Design review of a minibinder against a Spirochaetes ester cyclase

The target is an ester cyclase from Spirochaetes bacterium DG_61, or possibly one domain of it.

Target sequence: MSGKENDLEFNKNLVRRFLMEAVRAGNMHLFDELCGPDYVWHGEAGPTEKNEVRGLENFKEAVADFLNAMPDLRVVEIQDMIAEGDKVAVRFYERGTHTGAPLAGVPPSGNTVTWTCIGIYRIANGKLVEEWFNEDSLAIWRQIGKIKE

Starting binder sequence: GIEELRPGRLKIRVDENTVLTFNPIPEDPRISVLIKKNGKTHALRASREAIEKYLAEISAEYLAAFKEFLALL

Backbone model:
């Protein structure tokens, strides 16, 4: 196995652990092992705005806000994982039950929600350092009652 | 003090810089625990027994609130 293929497999494994063991399994402690301290998350934004969370501690807070609404949040299945250079692109879906805090102004609906996600992750010095994340927010809003079907 | 106590959520403010939040996890006997302390955030899923032990060391009031929270589940 070549050193370059080992690097790509290492990068894939790092993202797999991030998704399946840390963020979505509710084990936030692993972020300190998997991510650099200056981790940057980019979410959905319009063409003239930014939706960024900069810094690992701020990212932990953002994840905690979502867990606050859906305490059973988890990645259900990684469907595709493609690595090239210093990046890994992942297609997966998540599930959670809206039983906790209000989400997007909606009181806990009690509904179990499943939605698709795509993320691109950048790795540097053996750590996750940056993420570009999109999810099917419309599906979430419809399933919790924020938007009528 | 106890900031929220209802069937889906217990929120305890220990001091100005420390907040504990507990949420039941559907179909899992563990409890989702969010800890914000001095600007740092931690999340884990812990057994009810471990949480009771921890809260007993902090405050009888907090332990009592947690037991009331469990009774509402």
């Amino acid at each position: 196995m070549s050193g370059k293929e080992n690097d790509l497999e290492f990068n894939k494994n790092l993202v797999r652990r991030f998704l399946m063991e840390a963020v979505r399994a509710g084990n936030m402690h692993l972020f300190d092992e998997l991510c650099g301290p200056d981790y940057v998350w980019h979410g959905e934004a319009g063409p003239t705005e930014k939706n960024e969370v900069r810094g690992l501690e701020n990212f932990k807070e953002a994840v905690a806000d979502f867990l606050n609404a859906m305490p059973d949040l988890r990645v259900v299945e990684i469907q595709d994982m493609i690595a090239e250079g210093d990046k890994v692109a992942v297609r997966f879906y998540e599930r959670g039950t809206h039983t906790g805090a209000p989400l997007a102004g909606v009181p806990p609906s009690g509904n179990t929600v499943t939605w698709t996600c795509i993320g691109i992750y950048r790795i540097a010095n053996g750590k996750l350092v940056e993420e570009w994340f999109n999810e099917d927010s419309l599906a979430i809003w419809r399933q919790i009652g924020k938007i009528k079907e | 003090g106890i900031e929220e106590l209802r069937p889906g959520r217990l929120k305890i403010r220990v001091d100005e810089n420390t907040v504990l939040t507990f949420n039941p996890i559907p179909e899992d006997p563990r409890i989702s625990v969010l800890i914000k302390k001095n600007g740092k955030t931690h999340a884990l899923r812990a057994s009810r027994e471990a949480i009771e032990k921890y809260l007993a060391e902090i405050s009888a009031e907090y332990l009592a609130a947690f037991k009331e929270f469990l009774a509402l589940l």

Every structure and binding outcome here is predicted, and none has been measured.

The first design carries L34M, and computed binding goes down. On the binder's fourth strand, L34 rests against target helix residues A64, L67 and N68. With methionine the binder cannot be placed reliably, which suggests that this patch prefers a compact, branched side chain to a long, flexible one.

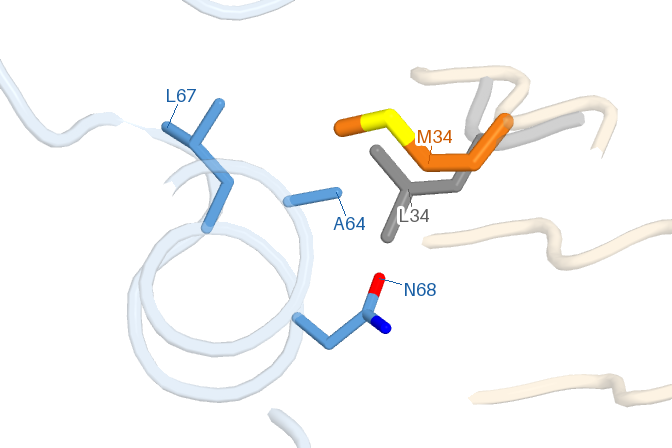
L34M with target A64, L67 and N68, showing the old side chain in gray, the new one in orange and the target's residues in blue. In every panel, a dashed line is a polar contact in that particular model; some don't hold up in repeat predictions, and the text doesn't count them.

L44F, on the fifth strand, is predicted to weaken binding. The leucine only grazes target G26, yet phenylalanine leaves the binding mode uncertain. So faint a contact does not explain the loss.

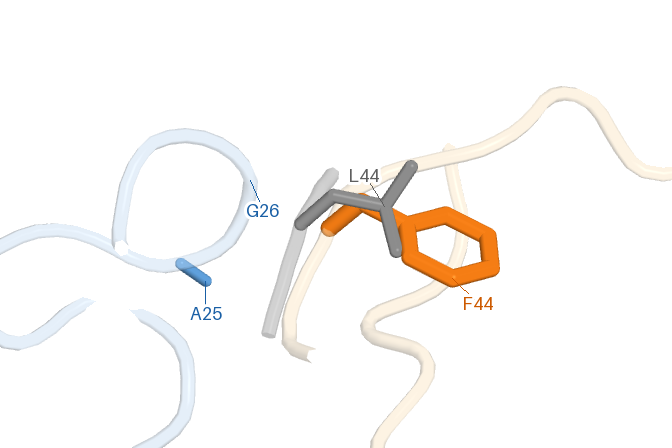
L44F beside target A25 and G26.

The loop swap P26I is strongly disfavored by the calculation. Proline lies against target D72 and T97, whereas the isoleucine design finds no convincing fit. Proline's ring restricts the backbone and may hold this loop in the shape those contacts need.

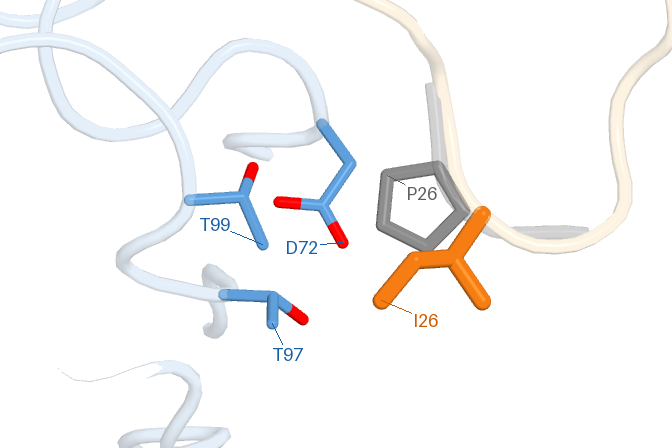
P26I laid onto the earlier design's pose, with target D72, T97 and T99.

With H42D, computed binding goes up sharply. The fifth-strand histidine merely brushes target M28, but aspartate sits against target H29 and hydrogen bonds to its backbone. A short carboxylate is a good partner for a backbone NH, a likely source of the gain. Elsewhere, binder P26 reaches target T99 and binder T41 gains a backbone hydrogen bond with target E57, while binder R6 loses its bond to target G100. This design becomes the incumbent, on which further swaps are made and judged.

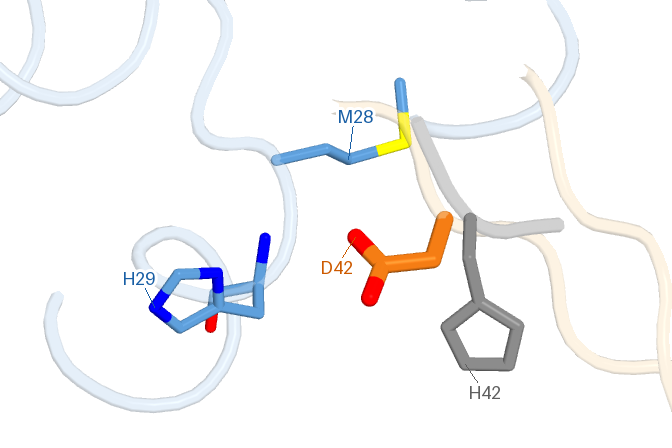
H42D with target M28 and H29.

D42G/R45S is predicted to weaken binding greatly. It removes both the new aspartate and a fifth-strand arginine that hydrogen bonds to the backbone of target R24, P71 and L73. No dependable complex emerges. Losing either backbone anchor could be responsible.

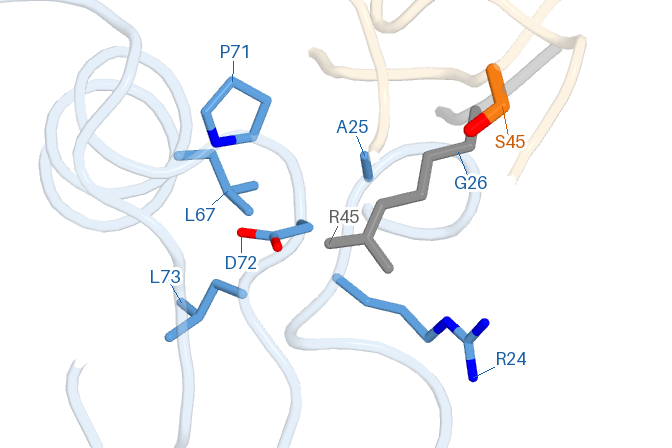
R45S among target R24, A25, G26, P71, D72 and L73.

The calculation favors A43H/A56K. Histidine keeps alanine's backbone-to-backbone hydrogen bond with target M28, adds a hydrogen bond to the backbone of target G26, and fits against G26, M28 and L67. Binder position 56, in the first helix, has no lasting target contact either way, and the salt bridge from binder K36 to target E61 disappears. The fuller fit of histidine is the more obvious explanation, although neither swap is tested alone. Both pass into the incumbent.

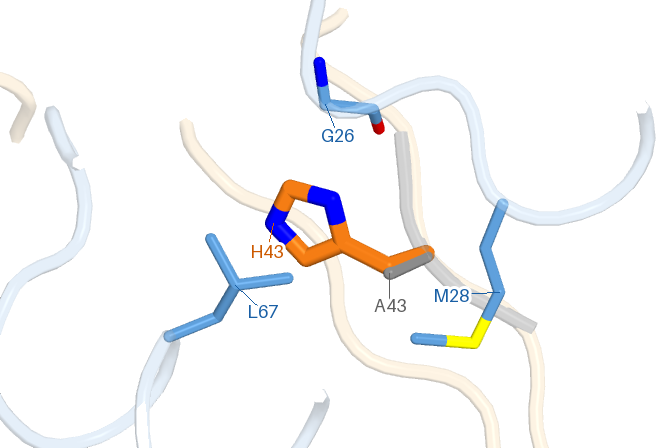
A43H with target G26, M28 and L67.

N23S sends computed binding far down. In the incumbent, this third-strand asparagine hydrogen bonds to target N68 and leans on target P71. The serine design has no trustworthy placement, perhaps because serine is too short to do both jobs.

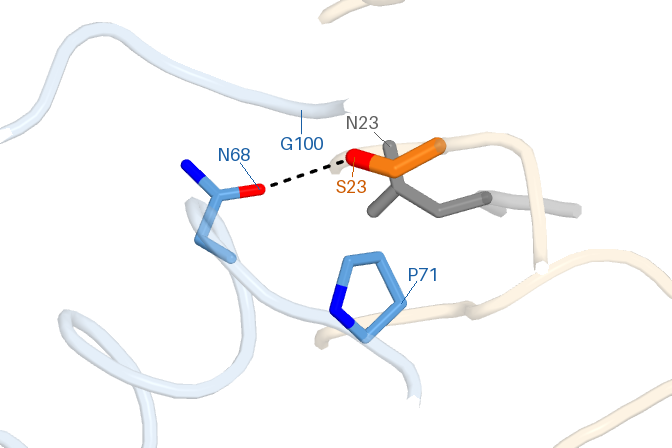
N23S near target N68, P71 and G100.

R9Q/N23F is heavily disfavored in the prediction. Phenylalanine touches target N68 and P71 but cannot make asparagine's hydrogen bond. On the second strand, R9 also bonds to target N68, while glutamine makes no stable contact. Nonpolar bulk may be a poor substitute for these polar groups, but the two effects cannot be separated.

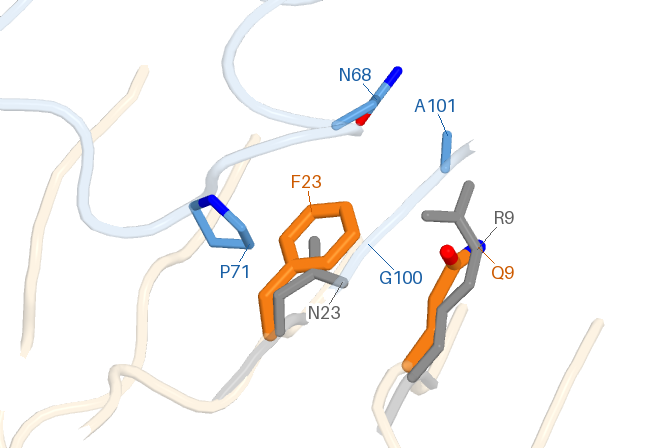
R9Q/N23F with target N68, P71, G100 and A101.

For L34A/K36R, computed binding drops steeply. Alanine cuts back the side chain that covers target A64 and N68, while arginine replaces a fourth-strand lysine that no longer engages the target steadily. The complex becomes uncertain. Lost leucine packing would agree with L34M, though K36R may contribute.

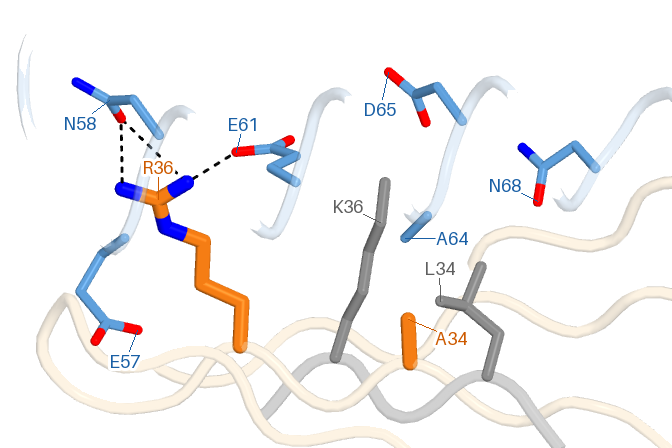
L34A/K36R facing target E57, E61, A64, D65 and N68.

R9V is predicted to weaken binding substantially. Valine has no steady hold on the target, so arginine's bond to target N68 goes. Binder N23 also loses its bond to N68, and binder H43 its packing against target G26, suggesting that the disturbance spreads beyond the swapped position.

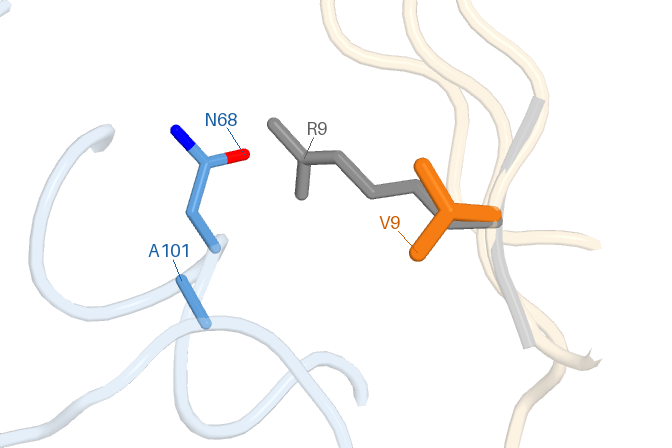
R9V with target N68 and A101.

The calculation strongly disfavors S32N. This small fourth-strand serine sits against target P71, and with asparagine no reliable arrangement is found. There may be too little room beside the proline ring for an amide.

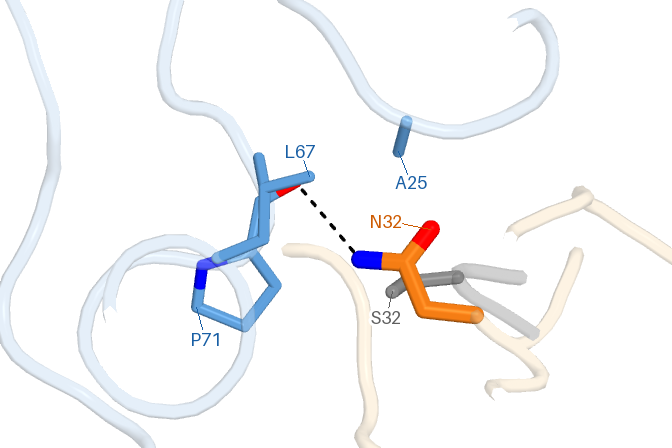
S32N near target A25, L67 and P71.

With R9S, computed binding falls a long way. Serine, like valine, makes no lasting target contact, and binder N23 again loses its bond to target N68. The salt bridge between binder K36 and target E61 returns without making up the difference.

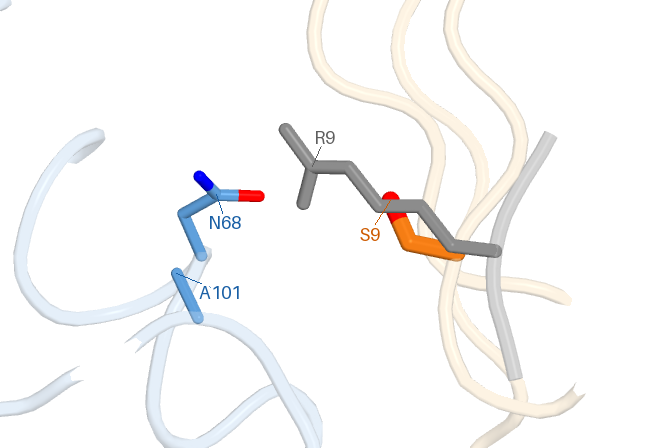
R9S with target N68 and A101.

S32D is predicted to weaken binding severely. Serine's contact with target P71 gives way to an unresolved binding mode. Aspartate adds a charge that is costly to bury, but neutral asparagine also fares badly, so size is the likelier common cause.

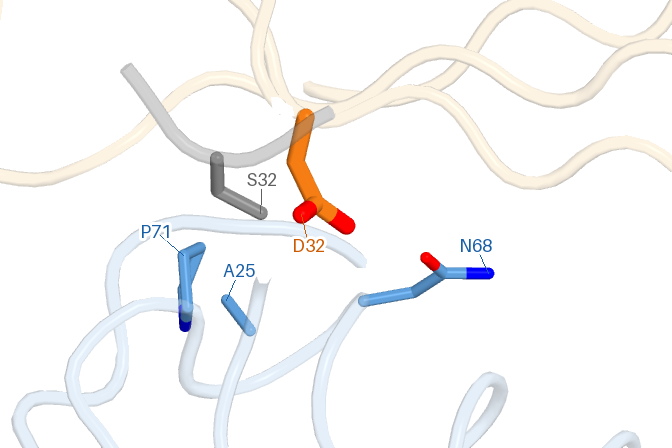
S32D near target A25, N68 and P71.

R9K leaves computed binding about the same, and the incumbent keeps arginine. Lysine makes no steady target contact, so arginine's hydrogen bond to target N68 appears dispensable. Unlike valine and serine, lysine preserves the bond from binder N23 to N68. A long, positively charged side chain may be what matters, though the contacts do not show how.

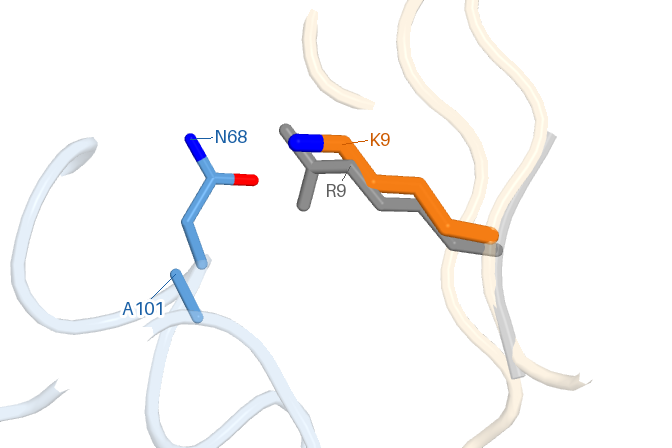
R9K with target N68 and A101.

P24K is predicted to strengthen binding, and it joins the incumbent. This loop proline hardly meets target P71, and lysine only skims target P71 and T99, so direct contact explains little. Binder R6 does regain its hydrogen bond to the backbone of target G100, possibly because a freer loop lets the binder settle differently.

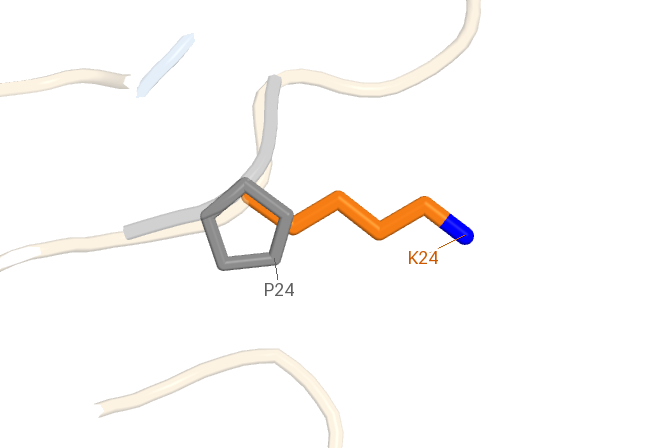
P24K, with no target residue close enough to be drawn.

R9H/H43N brings a large fall in computed binding. Binder H9 touches target A101 in place of arginine's bond to N68. Binder N43 still bonds to the backbone of target G26 and contacts A25 and M28, but gives up the L67 contact and the backbone pairing with M28. Binder D42 also loses its bond to target H29, and binder S32 and T41 lose contact with target P71 and K60, respectively. The fifth strand seems less well seated, and either swap could be the cause.

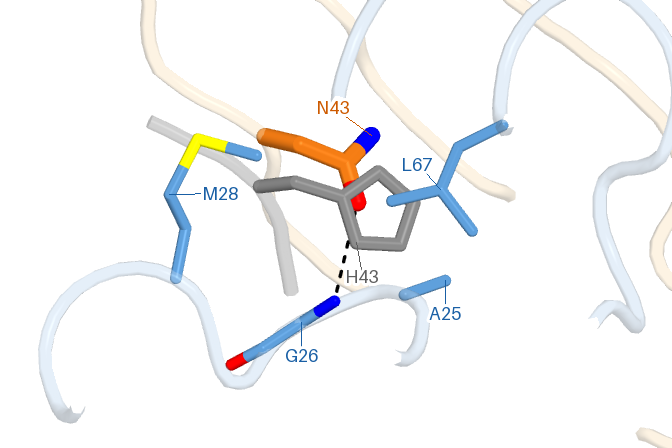
H43N with target A25, G26, M28 and L67.

N23D is strongly disfavored by the calculation. Aspartate stays against target P71 but loses the hydrogen bond to target N68. Its shape is nearly that of asparagine, which points to the missing donor group or the added charge. Binder R9 and T41 find new hydrogen bonds, but packing is lost at target T97, P71 and K60 from binder P26, S32 and T41, respectively.

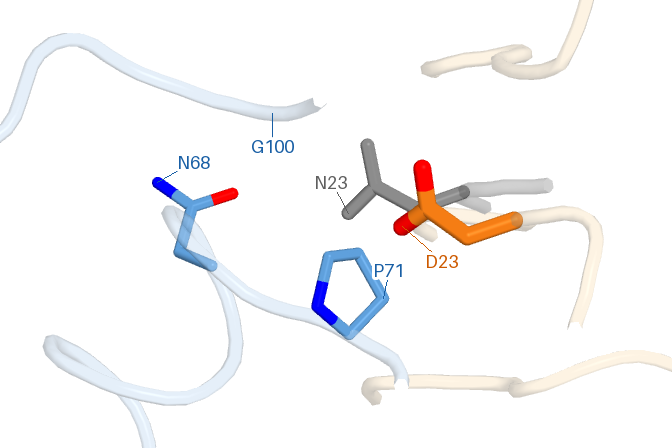
N23D near target N68, P71 and G100.

Computed binding goes down with the loop swap I25A. Alanine still meets target D72, but binder P26 no longer does, and binder N23 loses its bond to target N68. A new bond from binder R6 to the backbone of target T99 does not compensate. Isoleucine's bulk may brace its neighbors.

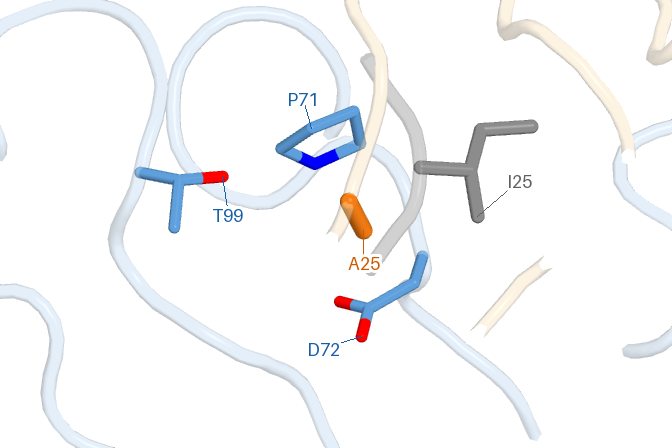
I25A with target P71, D72 and T99.

H43S/R45K is predicted to weaken binding by a wide margin. Serine keeps the bond to target G26 and touches M28, but loses the L67 contact and the M28 backbone pairing. Lysine only grazes target A25 and P71, making none of arginine's backbone bonds, plausibly because one amine cannot bridge carbonyls as a broad guanidinium can. Binder L34 picks up target L67 while binder S32 leaves target P71. How the cost divides between the swaps is unknown.

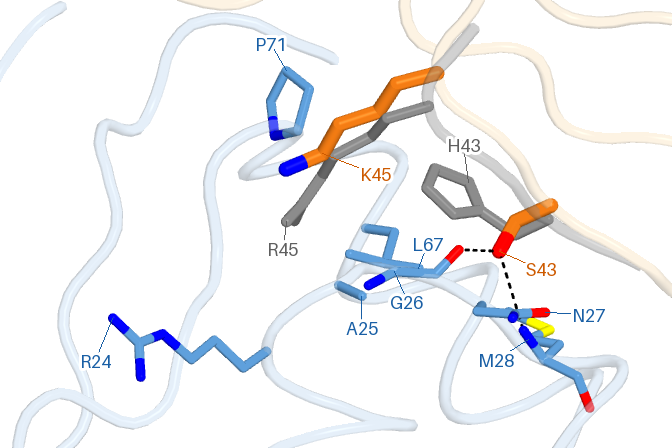
H43S/R45K among target R24, A25, G26, M28, L67 and P71.

The best design overall carries P24K/H42D/A43H/A56K. Its computed binding is far above that of the starting binder, and its interface is predicted with confidence.

Final binder sequence: GIEELRPGRLKIRVDENTVLTFNKIPEDPRISVLIKKNGKTDHLRASREAIEKYLKEISAEYLAAFKEFLALL

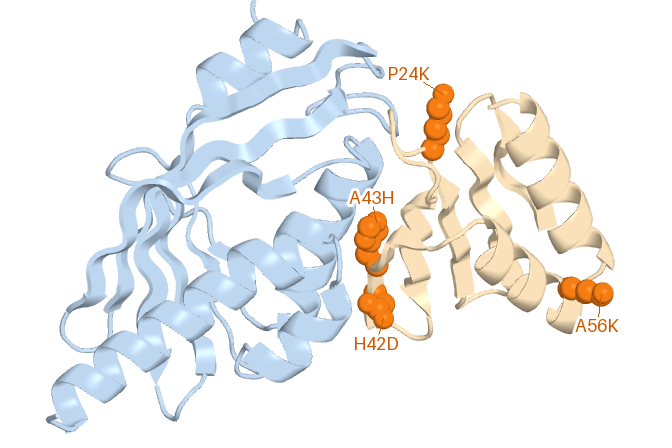
The whole final complex, with the target pale blue, the binder pale orange and the side chains that differ from the start as orange spheres.

The predictions favor a binder whose fifth strand grips the target's exposed backbone. That means aspartate at 42 for target H29, histidine at 43 for target G26, M28 and L67, and arginine at 45 for target R24, P71 and L73. Of these, only D42 is supported by a single swap, but every paired swap that shortens one of the three is strongly disfavored.

Around target N68 and P71, the calculation prefers a close fit: a neutral amide at binder 23, a small serine at 32 and leucine at 34. Binder position 9 does best with a long, positive side chain, either arginine or lysine. In the binder loop facing target D72 and T97, isoleucine at 25 and proline at 26 are favored, while lysine beats proline at 24. The predictions argue against short side chains at 9, aspartate or serine at 23, extra bulk at 32, methionine at 34 and phenylalanine at 44.